The target was Ragulator complex protein LAMTOR5.

Target sequence: METTLEQHLEDTMKNPSIVGVLCTDSQGLNLGCRGTLSDEHAGVISVLAQQAAKLTSDPTDIPVVCLESDSGNVMIQKHDGITVAVHKMAS

Starting antibody Fv, with heavy (H:) and light (L:) chains each numbered sequentially: VH: EVQLVQSGAEVKKPGSSVKVSCKASGYSITETLHHWVRQAPGQSLEWIGYIFPRKDAIDYNQKFKNRATLTVDNPTNTAYMELSSLRSEDTAFYYCVNPGPRSHYWGQGTLVTVSS VL: DIQLTQSPSTLSASVGDRVTITCRASESLSEFGKNYLTWFQQKPGKAPKLLMYAADQLASGVPSRFSGSGSGTEFTLTISSLQPDDFATYYCQQDYDAKWSFGQGTKVEVK

Computed backbone of the complex, before any changes:
């Protein structure tokens, strides 16, 4: 079980454009991370996903939060109680 | 401002090698992916490969894997593409490309002509 | 590897015409609500010029008569009213992963 999540993080990081990944639960607990995203980001990422969900009227319409900057994009989406954030450089 | 300046045109004989340079300004060459693309006269664009020093990542189009070598020189902020065992089919414009988040920056192109 | 197929290969049109070019990918180019498809315009003797990114976002300085749409594996580039400056070759390109691929190109030429 722990090995399965760690393998997913490692597989995600194999994409050369991805420089960071983080998974968090609905409470903001860091479930695992790699690269530029670390334990200190888990709470903020969880809150961003939760607040963004309030902006849609359809609870089945799960928004994506995309933070675009010169340092790449951080893409955040909540799915089944798990929030995933990926930091991707332009390919 | 981001700018990519490539070395000048080259005329080569079959069987030799060519090394094209691409000097970057406005950013550090190690911070993004750099692609190399070529286009033979009258033909479609063809991807050669990329290099991303930050991730120690390099990959090539299978067609060029055994002949193309991509490198960077951090002190001079310059990327290089070397193509060996040249054939007449390698006659093309060669471009370096920085894929920015909302803009792609292309070098001006380098014509490499391979003829006997 | 992801293959891109453009249609048509050549398109004859007159100034003022509505022009549509399609690009089909062998795999989905969509992730996190973003579409990793880029359009380039190229004129003879010039480097390709970025026209659109993320399938539907105009690059800086590109006229609003150009628009893009699509998701997943099917994408279109539309020129609402063709101008003399628009006779060129158009390429789609995927940047879903770092192993780029290009469509074979669509030449838009005067009728």
């Amino acid at each position: 079980m722990e090995t399965t999540l760690e393998q997913h993080l490692e597989d995600t990081m194999k994409n050369p454009s991805i420089v960071g990944v983080l998974c968090t639960d609905s409470q903001g607990l860091n479930l695992g991370c790699r690269g530029t995203l670390s334990d200190e980001h888990a709470g903020v990422i969880s809150v961003l996903a939760q607040q963004a969900a309030k902006l849609t009227s359809d609870p089945t319409d799960i928004p994506v939060v995309c933070l675009e900057s010169d340092s790449g994009n951080v893409m955040i989406q909540k799915h089944d109680g798990i929030t995933v954030a990926v930091h991707k450089m332009a390919s | 401002e981001v700018q990519l300046v490539q070395s000048g045109a080259e005329v080569k004989k079959p069987g030799s090698s060519v090394k094209v340079s691409c000097k970057a300004s406005g950013y550090s060459i190690t911070e993004t992916l750099h692609h190399w693309v070529r286009q033979a006269p009258g033909q479609s664009l063809e991807w050669i490969g990329y290099i991303f020093p930050r991730k120690d990542a390099i990959d090539y189009n299978q067609k060029f894997k055994n002949r193309a070598t991509l490198t960077v020189d951090n002190p001079t902020n310059t990327a290089y593409m070397e193509l060996s065992s040249l054939r007449s089919e390698d006659t093309a414009f060669y471009y370096c490309v920085n894929p920015g988040p909302r803009s792609h920056y292309w070098g001006q192109g380098t014509l490499v002509t391979v003829s006997s | 590897d992801i293959q891109l197929t453009q249609s048509p290969s050549t398109l004859s049109a007159s100034v003022g015409d509505r022009v549509t070019i399609t690009c089909r990918a062998s795999e989905s180019l969509s992730e996190f609500g973003k579409n990793y498809l880029t359009w380039f315009q190229q004129k003879p003797g010039k480097a390709p010029k970025l026209l659109m990114y993320a399938a539907d976002q105009l690059a800086s300085g590109v006229p609003s008569r150009f628009s893009g749409s699509g998701s997943g594996t099917e994408f279109t580039l539309t020129i609402s009213s063709l101008q003399p400056d628009d006779f060129a070759t158009y390429y789609c390109q995927q940047d879903y992963d770092a192993k780029w691929s290009f469509g074979q190109g669509t030449k838009v030429e005067v009728k």

All structures and binding effects described here were computed rather than measured.

## Design 1

The mutations were alanine in place of H:Leu33, tyrosine in place of H:Arg54, tryptophan in place of L:Tyr96 and threonine in place of L:Ala98. Their predicted consequence was greatly weakened binding. The backbone of L:Tyr96 had hydrogen-bonded to target Lys88, while the other original residues only grazed the target. The variant could not be placed reliably, so no single mutation could be blamed. The starting design remained the running best.

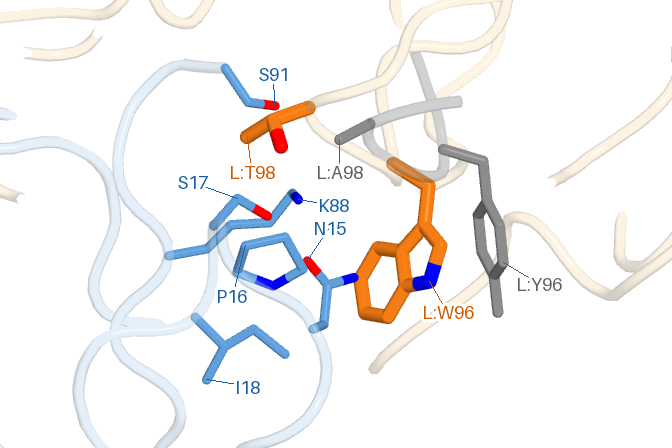
Tryptophan in place of L:Tyr96 and threonine in place of L:Ala98 near target Pro16, Lys88 and Ser91, with old side chains gray, new ones orange and target residues blue. Only one of the repeated predictions is pictured each time, with dashes for its possible hydrogen bonds; a bond that most other predictions lack is treated as absent in the text.

## Design 2

In this binder, valine in place of H:Gly100 was predicted to reduce binding. Both residues only brushed target Ala90, and new packing appeared between H:His35 and target Ser91 and between H:Pro101 and target Ala90. These contacts did not explain the loss, though CDR-H3 may have needed glycine's backbone freedom. Glycine was kept.

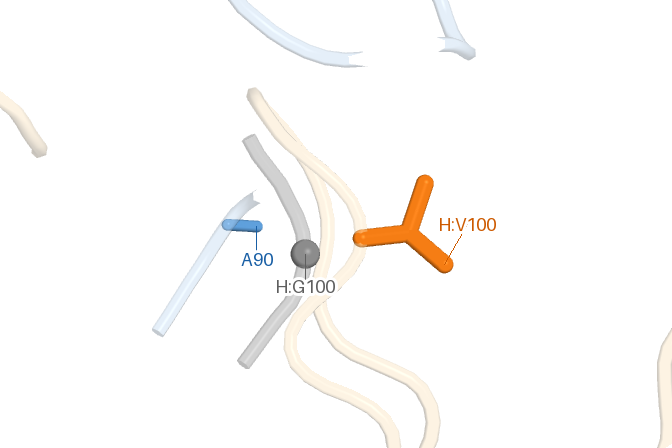
Valine in place of H:Gly100, with target Ala90.

## Design 3

The model said that tyrosine in place of H:Leu33, tryptophan in place of H:Phe52, glutamate in place of H:Pro99 and lysine in place of L:Tyr36 together severely weakened the interface. H:Phe52 had rested against target Val19 and Met89, and H:Pro99 against target Ser91. No dependable complex emerged. Added bulk or a poorly accommodated charge might have been responsible, but the effects could not be separated. The set was dropped.

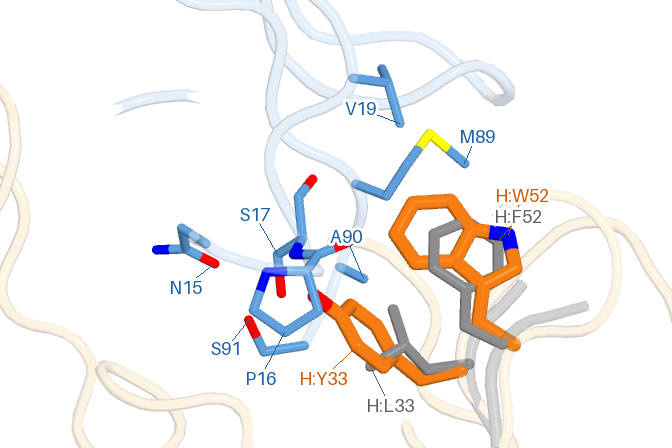
Tryptophan in place of H:Phe52 and tyrosine in place of H:Leu33, overlaid on the earlier pose near target Pro16, Val19 and Met89.

## Design 4

The variant with lysine in place of H:Arg54, isoleucine in place of H:Arg102, glutamate in place of L:Gly33 and tyrosine in place of L:Asp97 was predicted to be strongly affinity-lowering. H:Arg102 had formed a salt bridge with target Glu68, which isoleucine could not reproduce, and the other positions had made little or no contact. That charge pair was a plausible cause, but the variant's pose was too uncertain to tell. None of the mutations was retained.

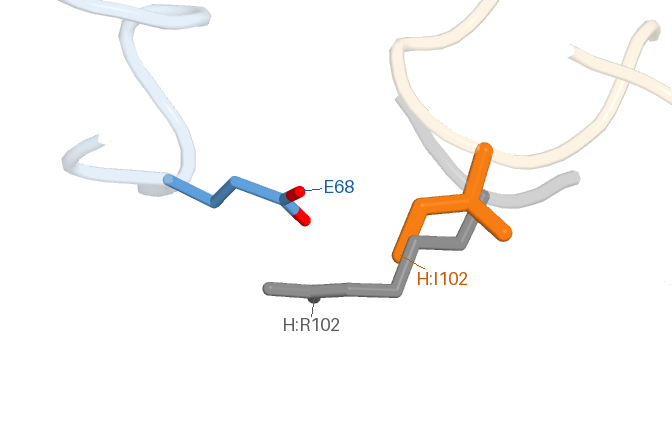
Isoleucine in place of H:Arg102, with target Glu68.

## Design 5

With lysine in place of H:Tyr50, the binder was expected to bind far more loosely. The CDR-H2 tyrosine had lain against target Pro16, and without it the model found no convincing arrangement. Aromatic rings pair well with proline, and a flexible, charged chain was probably a poor substitute for that flat surface. Tyrosine stayed.

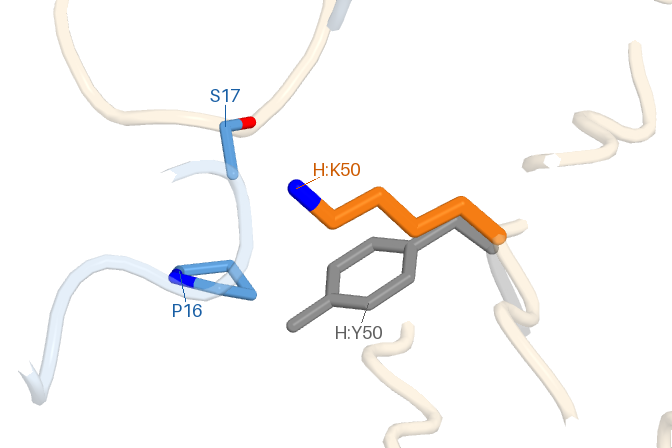
Lysine in place of H:Tyr50, overlaid on the earlier pose beside target Pro16 and Ser17.

## Design 6

With lysine in place of L:Gly33, predicted binding was stronger than for the running best. Glycine at this CDR-L1 position had made no steady contact. Lysine formed a salt bridge with target Asp61, hydrogen-bonded to the backbone of target Ile62 and lay against target Val64. It apparently suited the site because its charged tip and hydrocarbon stem each found partners.

Elsewhere, H:Arg54, H:Lys55 and H:Pro99 gained packing with target Val19, Pro16 and Ala90, respectively. This design became the running best.

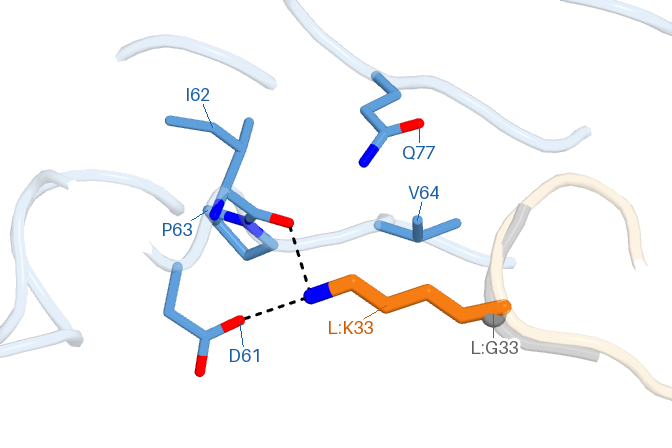
Lysine in place of L:Gly33, with target Asp61, Ile62 and Val64.

## Design 7

The computed consequence of valine in place of H:Leu33 was weakened binding. Leucine, in CDR-H1, had lightly touched target Ser17, Met89, Ala90 and Ser91. Valine settled against Ser91 alone, and H:Pro99 lost its packing with target Ala90. The shorter side chain may have left this space underfilled, and it was not adopted.

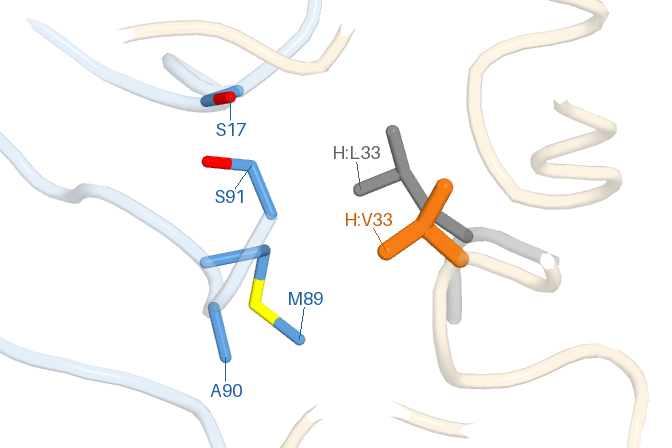
Valine in place of H:Leu33, with target Ser17, Met89, Ala90 and Ser91.

## Design 8

Tyrosine in place of L:Phe32 did not appreciably alter predicted binding. Phenylalanine had covered target Val64, Met75, Gln77 and Val86, a largely nonpolar patch of strand surface. Tyrosine held only Met75 and Val86, and packing also lapsed between H:Lys55 and target Pro16 and between L:Tyr36 and target Lys88. Keeping an aromatic ring seemed sufficient despite these losses, while the hydroxyl brought no evident benefit. The running best was unchanged.

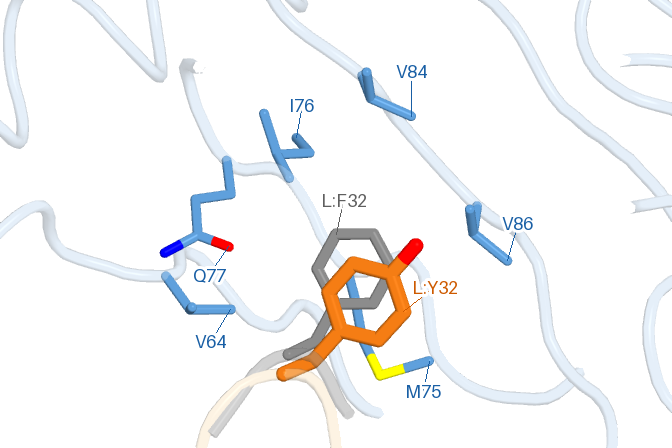
Tyrosine in place of L:Phe32, with target Val64, Met75, Gln77 and Val86.

## Design 9

According to the model, arginine in place of L:Ala98 greatly weakened the interface. In the running best, this CDR-L3 alanine sat against target Pro16. The arginine variant had no trustworthy pose, which suggested that a long, charged side chain was hard to fit there. Alanine was retained.

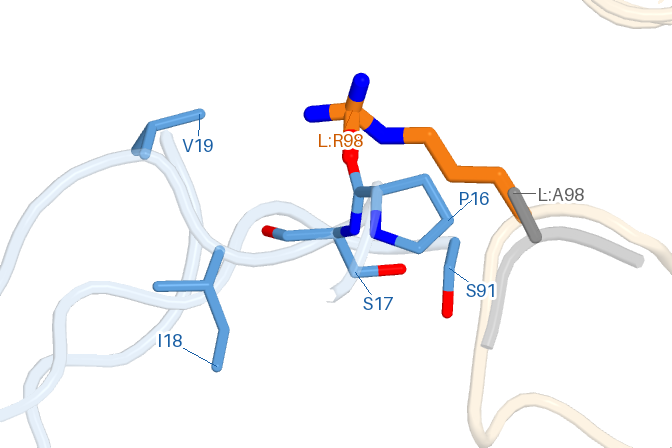
Arginine in place of L:Ala98, near target Pro16, Ser17 and Ser91.

## Design 10

The variant with lysine in place of H:Arg102, glutamate in place of L:Lys33, isoleucine in place of L:Lys34 and leucine in place of L:Ala98 was computed to be sharply affinity-lowering. H:Arg102 and L:Lys34 had both paired with target Glu68, and L:Lys34 had also leaned on target Cys66 and Met75. Isoleucine removed one of those charges, glutamate risked repelling target Asp61, and leucine added bulk beside target Pro16. With no reliable complex, these remained untested explanations, and the set was discarded.

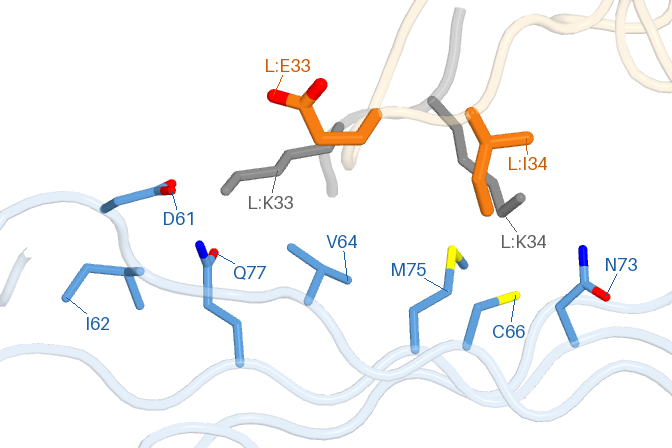
Isoleucine in place of L:Lys34 and glutamate in place of L:Lys33, near target Asp61, Cys66 and Met75.

## Design 11

With arginine in place of L:Phe32, the binder was predicted to bind much more loosely. Of the patch formed by target Val64, Met75, Gln77 and Val86, arginine kept only Val86, and H:Lys55 lost its packing with target Pro16. Unlike the aromatic residues, arginine probably brought a charge that this greasy surface could not compensate. It was not carried forward.

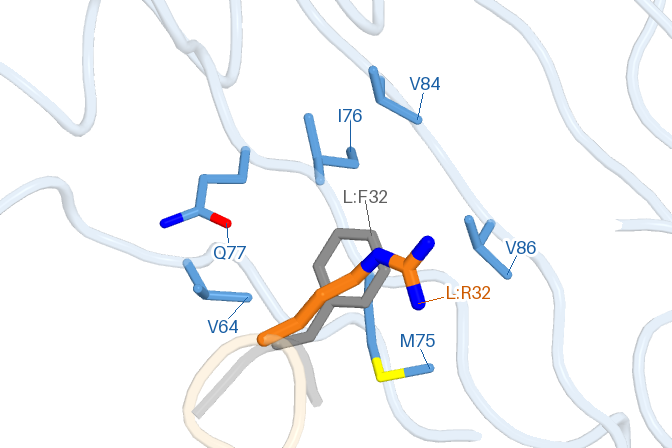
Arginine in place of L:Phe32, with target Val64, Met75, Gln77 and Val86.

## Design 12

With asparagine in place of H:Leu33, leucine in place of H:Phe52, tyrosine in place of H:Arg102 and glycine in place of L:Ala98, modelled binding was far weaker than for the running best. The mutations removed the ring against target Val19 and Met89, a charge paired with target Glu68 and the methyl against target Pro16. They also made H:33 polar. The variant's placement was unresolved, and the loss could not be apportioned. The running best stood.

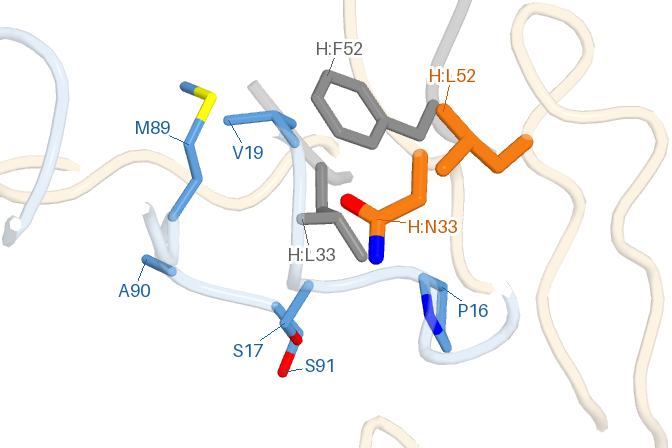
Asparagine in place of H:Leu33 and leucine in place of H:Phe52, near target Ser17, Val19 and Met89.

## Design 13

The predicted consequence of tryptophan in place of L:Phe32 was strengthened binding. Tryptophan kept the contacts with target Val64, Met75, Gln77 and Val86 and reached target Ile76 and Val84 as well. Its broader ring system probably buried more of the nonpolar patch, outweighing the packing lost between H:Lys55 and target Pro16 and between L:Tyr36 and target Lys88. This design, which still carried L:Lys33, became the running best.

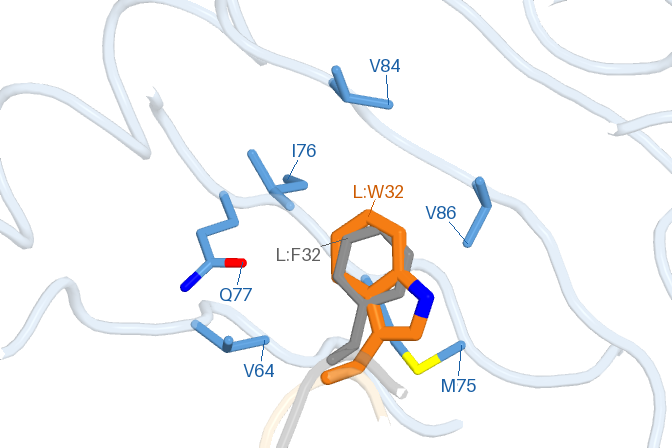
Tryptophan in place of L:Phe32, with target Val64, Met75, Ile76, Gln77, Val84 and Val86.

## Design 14

In this binder, arginine in place of H:Thr32, phenylalanine in place of H:Leu33, threonine in place of H:Pro101 and tyrosine in place of H:His104 were together predicted to boost binding. Where leucine had made only glancing contacts, H:Phe33 packed against target Pro16, Ser17, Met89 and Ser91.

H:Pro101 had only skimmed target Ser69 and Ala90. Threonine lay against target Glu68 and hydrogen-bonded to the backbone of target Ser69, Asp70 and Gly72, including a backbone-to-backbone bond with Asp70. Unlike proline, it offered a hydroxyl and a backbone NH, which likely suited this turn.

H:Arg32 just reached target Ser71, and H:Tyr104, like the histidine, made no steady contact. H:Arg102 gained packing with target Glu68, while L:Asp95 lost its backbone hydrogen bond to target Ser91. H:Phe33 and H:Thr101 were the likeliest contributors, but neither was tested alone. All four mutations entered the running best.

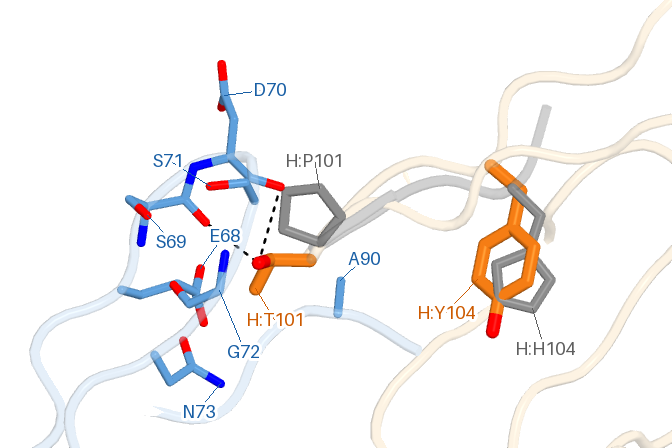
Threonine in place of H:Pro101 and tyrosine in place of H:His104, with target Glu68, Ser69, Asp70 and Gly72.

## Design 15

The model indicated that serine in place of H:Phe52, leucine in place of H:Pro99, lysine in place of H:Thr101 and methionine in place of L:Tyr96 together weakened the interface. Serine gave up the packing with target Val19 and Met89 and merely grazed target Pro16. Lysine lay against target Glu68 and Ser69 but lacked threonine's hydrogen bonds, and H:Arg102 lost its packing with Glu68.

Leucine added target Ala90 to the Ser91 contact, and the methionine backbone hydrogen-bonded to target Lys88, which tyrosine had by then hardly touched. The losses apparently outweighed these gains, and the set was rejected.

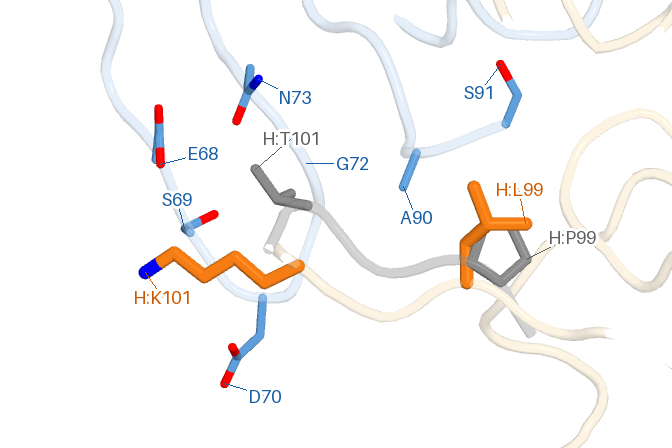
Lysine in place of H:Thr101 and leucine in place of H:Pro99, with target Glu68, Ser69, Ala90 and Ser91.

## What the predictions favored

Design 14 was the best overall, with a confidently modelled interface and far stronger predicted binding than the start. It had acquired L:Trp32, L:Lys33, H:Arg32, H:Phe33, H:Thr101 and H:Tyr104.

Final sequence: VH: EVQLVQSGAEVKKPGSSVKVSCKASGYSITERFHHWVRQAPGQSLEWIGYIFPRKDAIDYNQKFKNRATLTVDNPTNTAYMELSSLRSEDTAFYYCVNPGTRSYYWGQGTLVTVSS VL: DIQLTQSPSTLSASVGDRVTITCRASESLSEWKKNYLTWFQQKPGKAPKLLMYAADQLASGVPSRFSGSGSGTEFTLTISSLQPDDFATYYCQQDYDAKWSFGQGTKVEVK

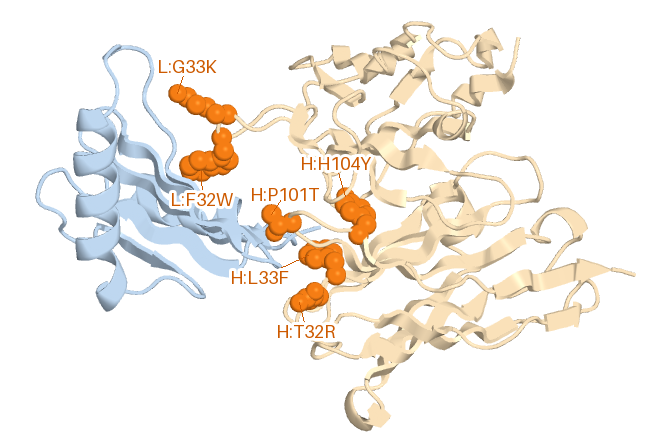
The whole final complex, with the target pale blue, the binder pale orange and side chains that differed from the start as orange spheres.

The clearest preferences, each isolated by a single mutation, were a large aromatic at L:32 over the nonpolar strands around target Met75 and Val86, and a lysine at L:33 reaching target Asp61. With less certainty, the predictions favored phenylalanine at H:33 between target Pro16 and Met89, and threonine at H:101 to hydrogen-bond with the backbone from target Ser69 to Gly72.

The final interface also kept the rings of H:Tyr50 against target Pro16 and H:Phe52 against target Val19 and Met89, along with the salt bridge from H:Arg102 to target Glu68. H:Lys55 hydrogen-bonded to the backbone of target Met13, Asn15 and Ile18, and H:His35 and L:Trp100 to that of target Ser91.

The predictions argued against long, positively charged side chains at L:32, H:50 and L:98, and against valine at H:33 or H:100. Designs that removed positive charges facing target Asp61 or Glu68 also fared poorly, though always alongside other mutations. Overall, the modelled target favored aromatic rings on its nonpolar patches and positive charge where an acidic partner was within reach.